Interviewer: The target is a winged helix-turn-helix domain-containing protein from Pseudomonadota, possibly just one domain of it: MGNSKQSKCYNISLTAQRSRILSWLSEGKTLTTFQARNKLEIMHPSGRVLELRQRGWNIKTDWTTELSPEGVAHRVAKYFLAGGRNDA

The starting design is a 93-residue minibinder: MDILNLTKKEFIKYYLTGYMYDVGGELYNMRDKYEKKGKSKKKLVKRFDKFIKLLNKALKAQENNAPKEILIEIASFVYEEFIKLVEEIKKNQ

Backbone model:
Amino acid sequence: MGNSKQSKCYNISLTAQRSRILSWLSEGKTLTTFQARNKLEIMHPSGRVLELRQRGWNIKTDWTTELSPEGVAHRVAKYFLAGGRNDA
Amino acid sequence: MDILNLTKKEFIKYYLTGYMYDVGGELYNMRDKYEKKGKSKKKLVKRFDKFIKLLNKALKAQENNAPKEILIEIASFVYEEFIKLVEEIKKNQ
Repeated sequence: MGNSKQSKCYNISLTAQRSRILSWLSEGKTLTTFQARNKLEIMHPSGRVLELRQRGWNIKTDWTTELSPEGVAHRVAKYFLAGGRNDA
Repeated sequence: MDILNLTKKEFIKYYLTGYMYDVGGELYNMRDKYEKKGKSKKKLVKRFDKFIKLLNKALKAQENNAPKEILIEIASFVYEEFIKLVEEIKKNQ
């Protein structure tokens, strides 16, 4: 069993995911978990948001309710940028 | 995701890596399903709500970049409360 660790392609993908989240939020928009999955192709946005907060971005999270495409209500996270960076 | 069988190590990992919002979502879904069953499940729903309030406080500590050692202590405490909720849920399944 050779390659159980993260590859460079995986790490580049995570960096790209963080950049897409920042671009979305920097336009003054909120981002829900379903939007991240459907519009940004980010399956686990909460992990990327945590990484961004650790890097100094002031991203806040609230709960919201969204309907799936099948019409089922789900409680999901909603992210928004509450200001600029706290530090760089 | 089978959140009712999370170990302490897995729970702490999920908290530290950001997956706890997925766990929280599943708990909300379960809570809402029990609430629709009516007054016979009122005590269980209150147990969900009590835990979810605690979980949200823990998530705010992470959002505010508390030190990792503090986050691990928080996660350990929250896990003990999580297990109490899980046992209550299993009694009602």

How does it sit?

Designer: Every structure and binding outcome here is a prediction, with no measured affinity behind it. The binder mainly uses its second and third helices. On the second, Y19 lies against target H44, Y21 against target S46, T61, W63 and A77, and Y28 against target W63 and R75. Binder D22 and D32 form salt bridges with target R37 and R75, respectively. On the third, N56 hydrogen-bonds to target W63, Q62 rests on target L50, and E63 reaches target R53 and K60.

Interviewer: The first trial substitutes Y21L, N56D and E63Q in the binder. Which binds more strongly, this variant or the start?

Designer: The start, by a wide predicted margin. The variant has no reliable pose, so its contacts are unknown. Leucine lacks Y21's broad ring, aspartate cannot donate hydrogen bonds as N56 can, and glutamine cannot keep E63's salt bridge to target K60. Any of these might matter.

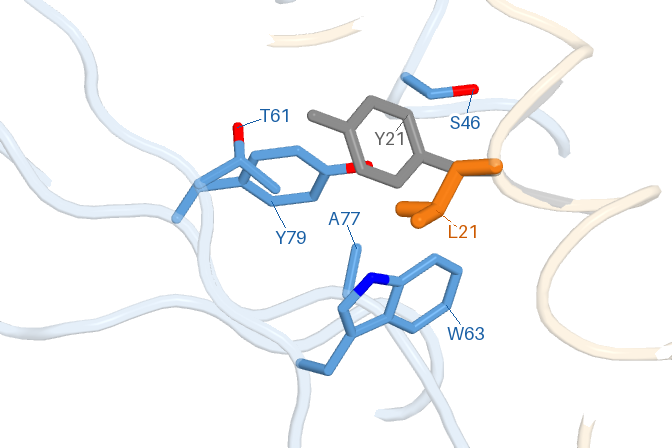
Y21L overlaid on the starting pose near target S46, T61, W63 and A77, with the old side chain gray, the new orange and the target blue. Only one of the repeated predictions is pictured each time, with dashes for its possible hydrogen bonds; only those that persist from model to model count as bonds in the text.

Interviewer: Will the target be bound less tightly after Y19R alone?

Designer: Yes, less tightly, the prediction says. The tyrosine lies against target H44, and with arginine the complex becomes uncertain. Losing the ring may hurt in this setting, but the contacts don't establish why.

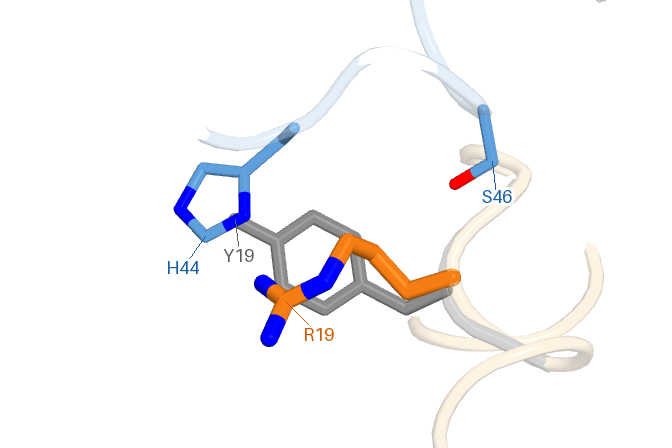
Y19R beside target H44 and S46.

Interviewer: True or false: a variant with T17S, N56Q and K60R binds less tightly than the start.

Designer: True, it is predicted to bind far less tightly, with no settled placement. Binder T17 only grazes target G47 and L50, as binder K60 does target T61. Lengthening N56 could spoil its hydrogen bond to target W63, though nothing isolates that substitution.

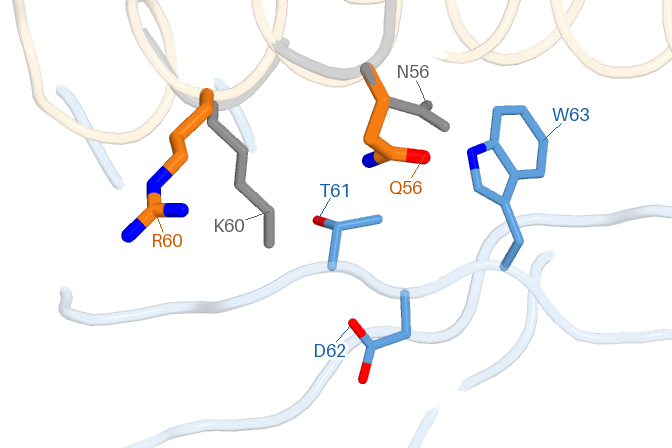
N56Q and K60R overlaid on the starting pose near target T61, D62 and W63.

Interviewer: Where does Q62L land relative to the start?

Designer: Far below it in predicted binding. Binder Q62 rests on target L50, so leucine looks a natural partner, yet no dependable pose emerges. Perhaps the glutamine's unbranched shape or polar tip matters.

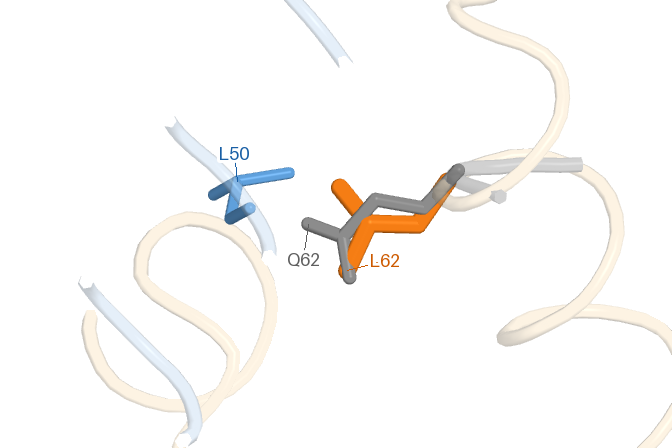
Q62L beside target L50.

Interviewer: Does the binder attach better after D22V, Y28A and D32W?

Designer: No, it is expected to attach much less well, and its position is unresolved. The substitutions remove both acids pairing with target R37 and R75, plus the ring covering target W63 and R75. That plausibly leaves the arginines without good partners.

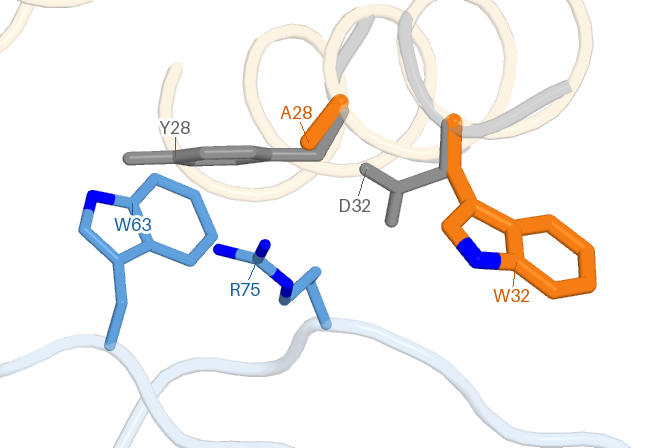
D32W and Y28A overlaid on the starting pose near target W63 and R75.

Interviewer: How would binding shift with Y19R, E63D and N65L?

Designer: It would probably strengthen, and this becomes the current lead. Binder R19 lies against target H44, as the tyrosine did. The shorter D63 trades the salt bridge to target K60 for one to target R53. In the binder's adjoining loop, L65 packs against target R53 and Q54, which asparagine only brushed. Since Y19R alone fares worse, I infer that the gain needs one or both of the other substitutions.

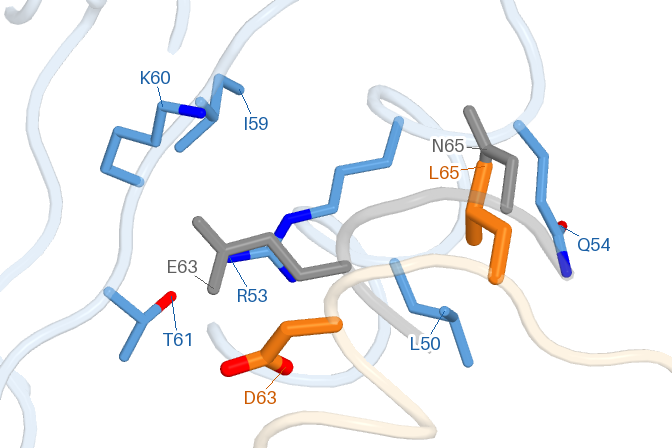
E63D and N65L near target L50, R53, Q54 and K60.

Interviewer: Rank Y28E against the current lead.

Designer: The current lead is predicted to bind far more strongly. Its Y28 lies along target R75 and hydrogen-bonds to it. Glutamate offers a complementary charge but yields no trustworthy pose, suggesting that charge cannot replace the tyrosine's flat surface and reach.

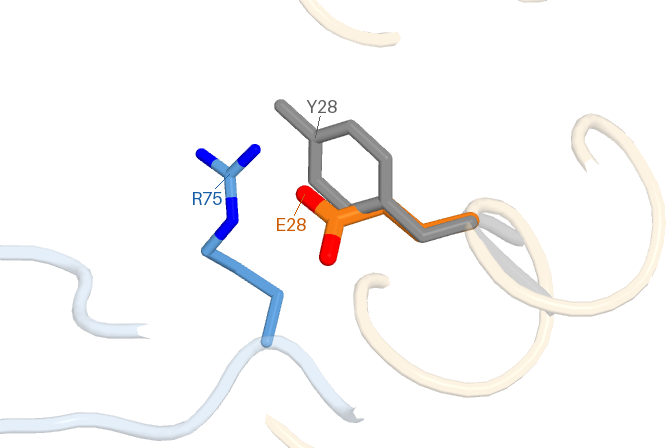
Y28E overlaid on the lead's pose beside target R75.

Interviewer: Will K13S, G25E and N29T loosen the hold on the target?

Designer: Yes, greatly, in the prediction, and the docking is uncertain. Binder K13 has no steady contact, G25 just skims target W63 and R75, and N29 hydrogen-bonds to target H74. Threonine might lose that bond, but this trial cannot separate the substitutions.

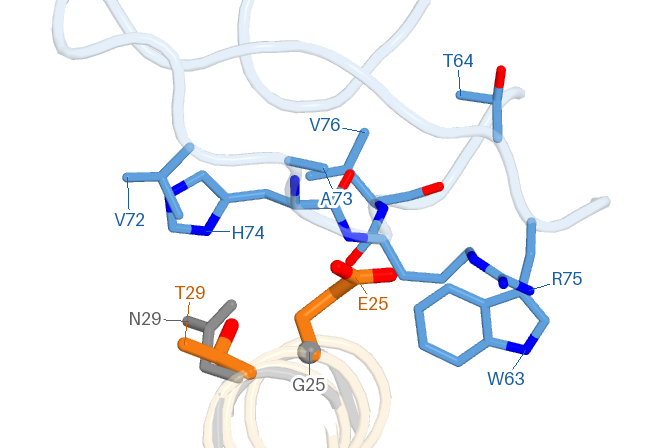
G25E and N29T overlaid on the lead's pose near target W63, H74, R75 and V76.

Interviewer: True or false: T17V with G25E binds less tightly than the current lead.

Designer: False; it is predicted to bind far more tightly, and both substitutions carry forward. Where glycine had no side chain, E25 packs against target T33, W63 and V76. Its carboxylate hydrogen-bonds to target T33 and the backbone of A77, and forms a salt bridge with target R37. Binder Y21 loses its contact with target A77, while V17 only grazes target G47 and L50. The contacts point to E25, though it isn't tested alone, and the previous trial suggests its benefit depends on the accompanying substitutions.

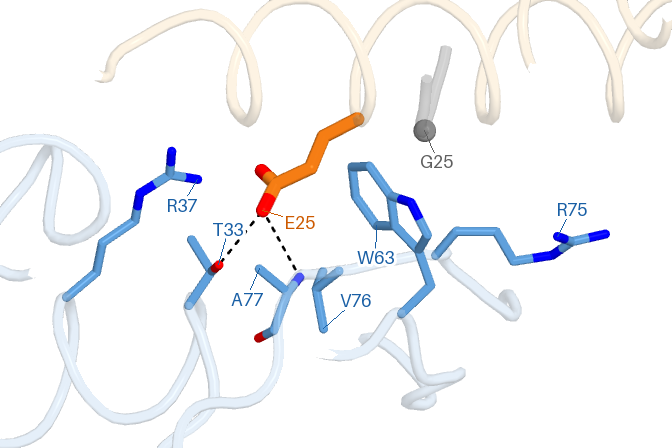
G25E among target T33, R37, W63, V76 and A77.

Interviewer: Where does a variant with E25Q, Y28M and L65Y land?

Designer: Far below the current lead, as modelled, with no clear binding mode. Glutamine removes the charge facing target R37, methionine removes the ring on target W63 and R75, and tyrosine adds bulk against target R53 and Q54. Their separate effects are unknown.

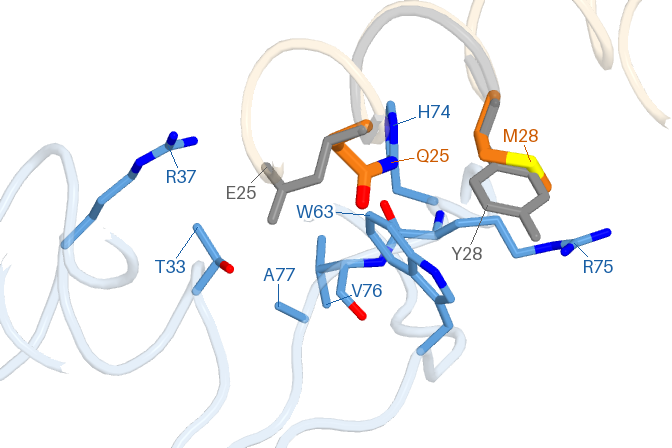
E25Q and Y28M overlaid on the lead's pose near target T33, R37, W63 and R75.

Interviewer: Does L59A make the binder attach better?

Designer: No, much less well by prediction, and the pose is no longer reliable. Binder L59 makes only glancing contact with target W63, which doesn't explain so large a loss. It may support the third helix or neighbouring interface side chains.

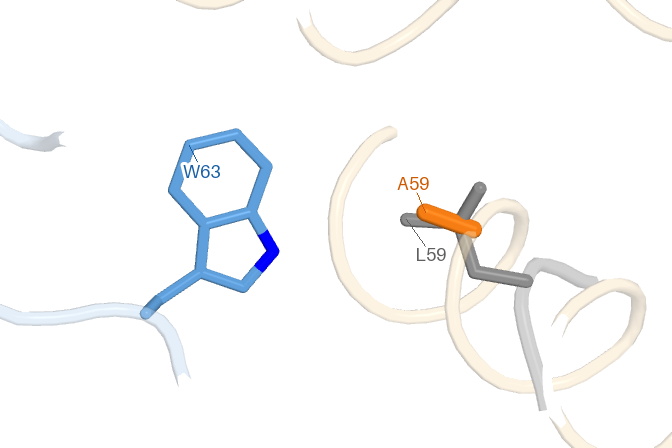
L59A beside target W63.

Interviewer: How would binding shift with Y28F, D63Q and K68R?

Designer: It would likely weaken greatly. Binder F28 still covers target W63 and R75, and position 68 has no steady contact either way. Q63 stays against target R53 but exchanges the salt bridge for a hydrogen bond to the backbone of target T61. Binder Y21 regains target A77, while L65 loses target Q54. I suspect the lost charge pair, though the missing tyrosine hydroxyl could also count.

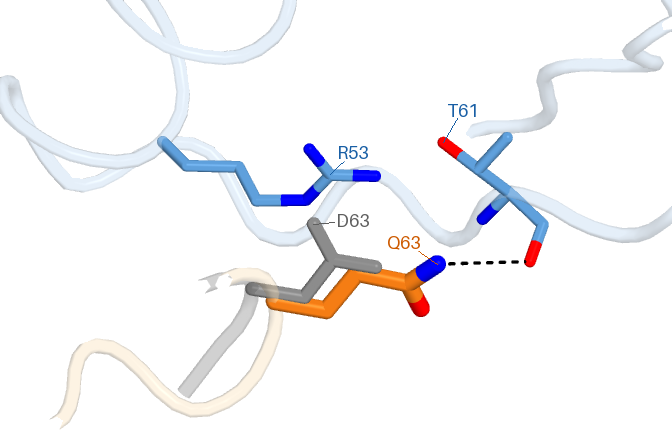
D63Q near target R53 and T61.

Interviewer: Which binds more strongly, the N29D variant or the current lead?

Designer: The variant appears stronger in the prediction and becomes the current lead. Here asparagine only brushes target H74, whereas aspartate hydrogen-bonds to it. A charged acceptor of nearly the same size plausibly suits the histidine better. Binder Y21 also regains target A77, although E25 loses its salt bridge to target R37.

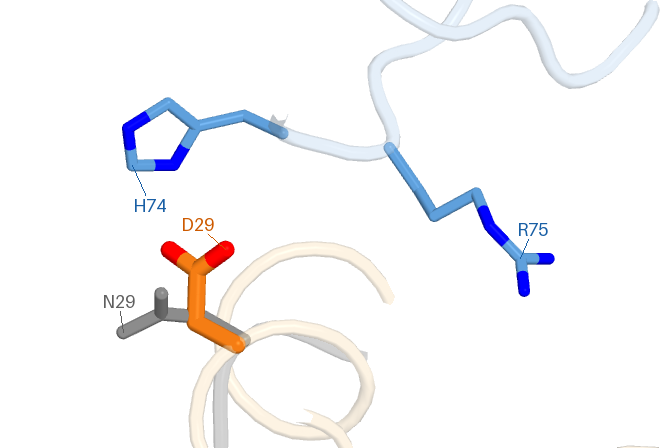
N29D beside target H74 and R75.

Interviewer: Will the target be held less tightly after G18N, D22T and D63E?

Designer: Yes, far less tightly as computed, with no convincing pose. The backbone of binder G18 hydrogen-bonds to target S46 and G47, a close approach that a side chain might obstruct. Threonine cannot reproduce D22's salt bridge to target R37 and may lose its hydrogen bond to target H44. D63E lengthens the acid facing target R53.

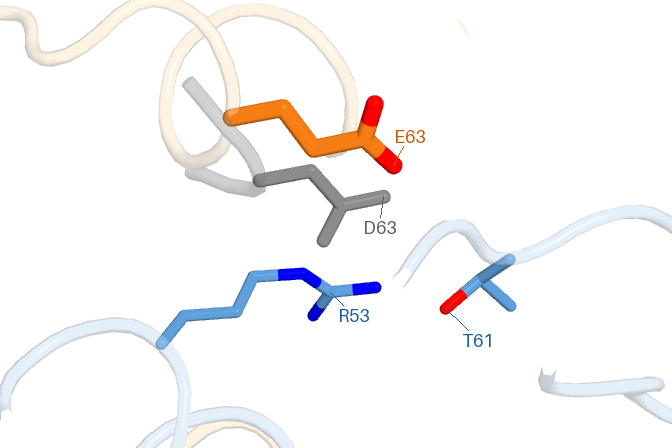
D63E overlaid on the lead's pose near target R53 and T61.

Interviewer: True or false: E25P with Y28W binds less tightly than the current lead.

Designer: True, and the predicted drop is large, leaving the placement in doubt. Proline cannot make E25's hydrogen bonds and tends to disrupt helices. Tryptophan stays aromatic but might crowd target W63 and R75.

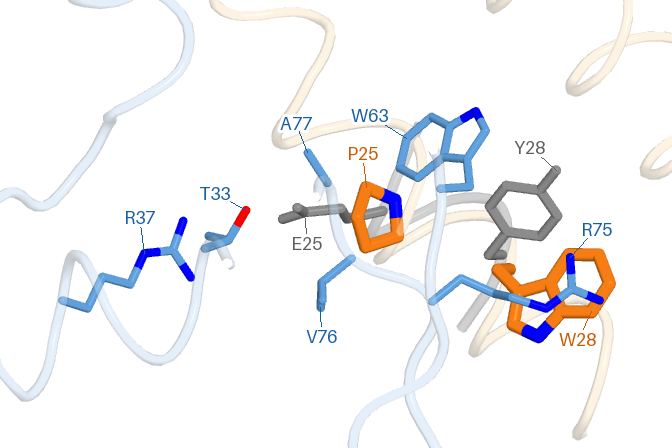
E25P and Y28W overlaid on the lead's pose near target T33, W63, R75 and A77.

Interviewer: Where does E25K with Q62E land?

Designer: Far below the current lead in predicted binding, without a stable arrangement. Lysine brings positive charge near target R37 and cannot accept the hydrogen bonds E25 does. Q62E puts a charge against the nonpolar target L50. Either could be costly.

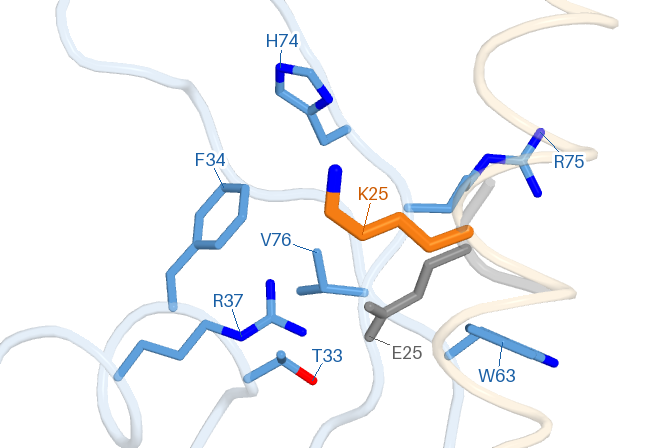
E25K overlaid on the lead's pose near target T33, R37 and W63.

Interviewer: Is attachment better after D22E, Y28A and N56S?

Designer: No, it is predicted to be much poorer, and the new contacts can't be determined. Glutamate keeps D22's charge but may overreach target R37 and H44. Alanine removes the ring on target W63 and R75, and serine may fall short of N56's bond to target W63.

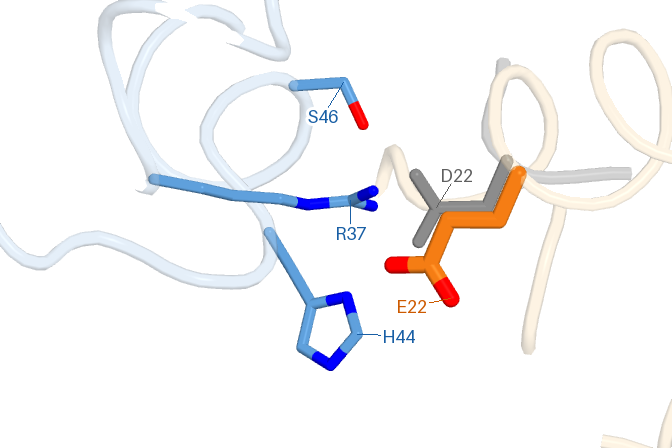
D22E overlaid on the lead's pose near target R37, H44 and S46.

Interviewer: How would binding shift with V17T, E25A and N56E?

Designer: It would likely weaken sharply. Binder position 17 grazes target G47 and L50 either way. A25 only skims target W63 and R75, giving up E25's packing and its hydrogen bonds to target T33 and A77. Binder E56 rests on target W63 without asparagine's hydrogen bond. Those lost bonds probably contribute, in unknown shares.

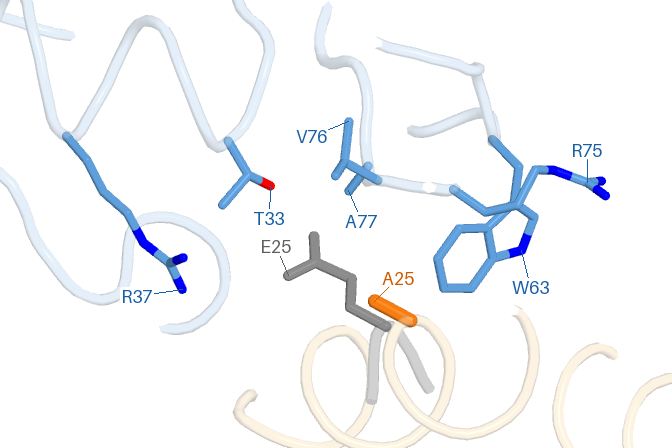
E25A near target T33, W63, V76 and A77.

Interviewer: Rank Y28L with D63E against the current lead.

Designer: The current lead is predicted to be far stronger, and the variant finds no credible pose. Leucine lacks the flat face Y28 presents to target W63 and R75, and the longer acid may pair less well with target R53, as in the start, where it favors target K60.

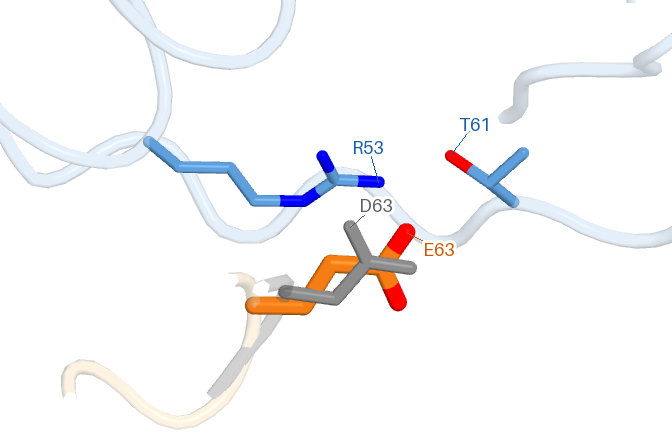
D63E overlaid on the lead's pose beside target R53 and T61.

Interviewer: Which design comes out best overall?

Designer: The one carrying T17V, Y19R, G25E, N29D, E63D and N65L. It has a confidently modelled interface and is predicted to bind far better than the start: MDILNLTKKEFIKYYLVGRMYDVGEELYDMRDKYEKKGKSKKKLVKRFDKFIKLLNKALKAQDNLAPKEILIEIASFVYEEFIKLVEEIKKNQ

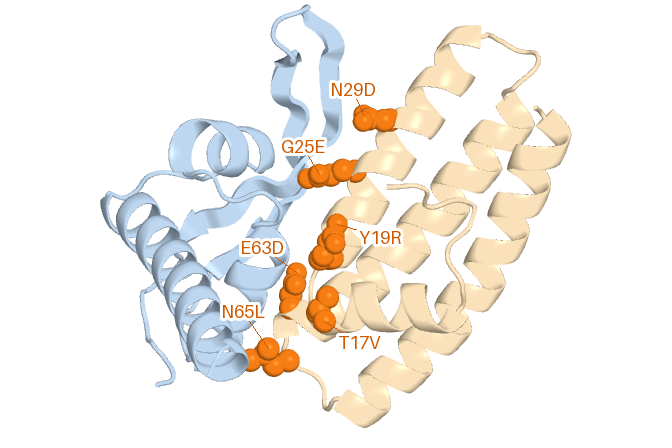
The final complex, with the target pale blue, the binder pale orange and side chains that differ from the start as orange spheres.

Interviewer: What does this target want from a binder?

Designer: The predictions favor enclosing target W63 with binder tyrosines at 21 and 28, asparagine at 56 and glutamate at 25, which also bonds to target T33 and the A77 backbone. They favor short acids near the target's basic residues: binder D22 for R37 and H44, D29 for H74, and D63 for R53. Binder L65 covers target R53 and Q54, and G18 lets the backbone reach target S46 and G47. Binder R19 bonds to target H44 in the final design, though it fares worse when introduced alone.

Single substitutions argue against shrinking binder L59, putting leucine at 62 or putting glutamate at 28. Combined trials, which are less conclusive, discourage removing or reversing E25's charge, replacing N56 or Y28, and lengthening D22 or D63. Extra positive charge also seems unwise near target R75, where binder R31 already sits close.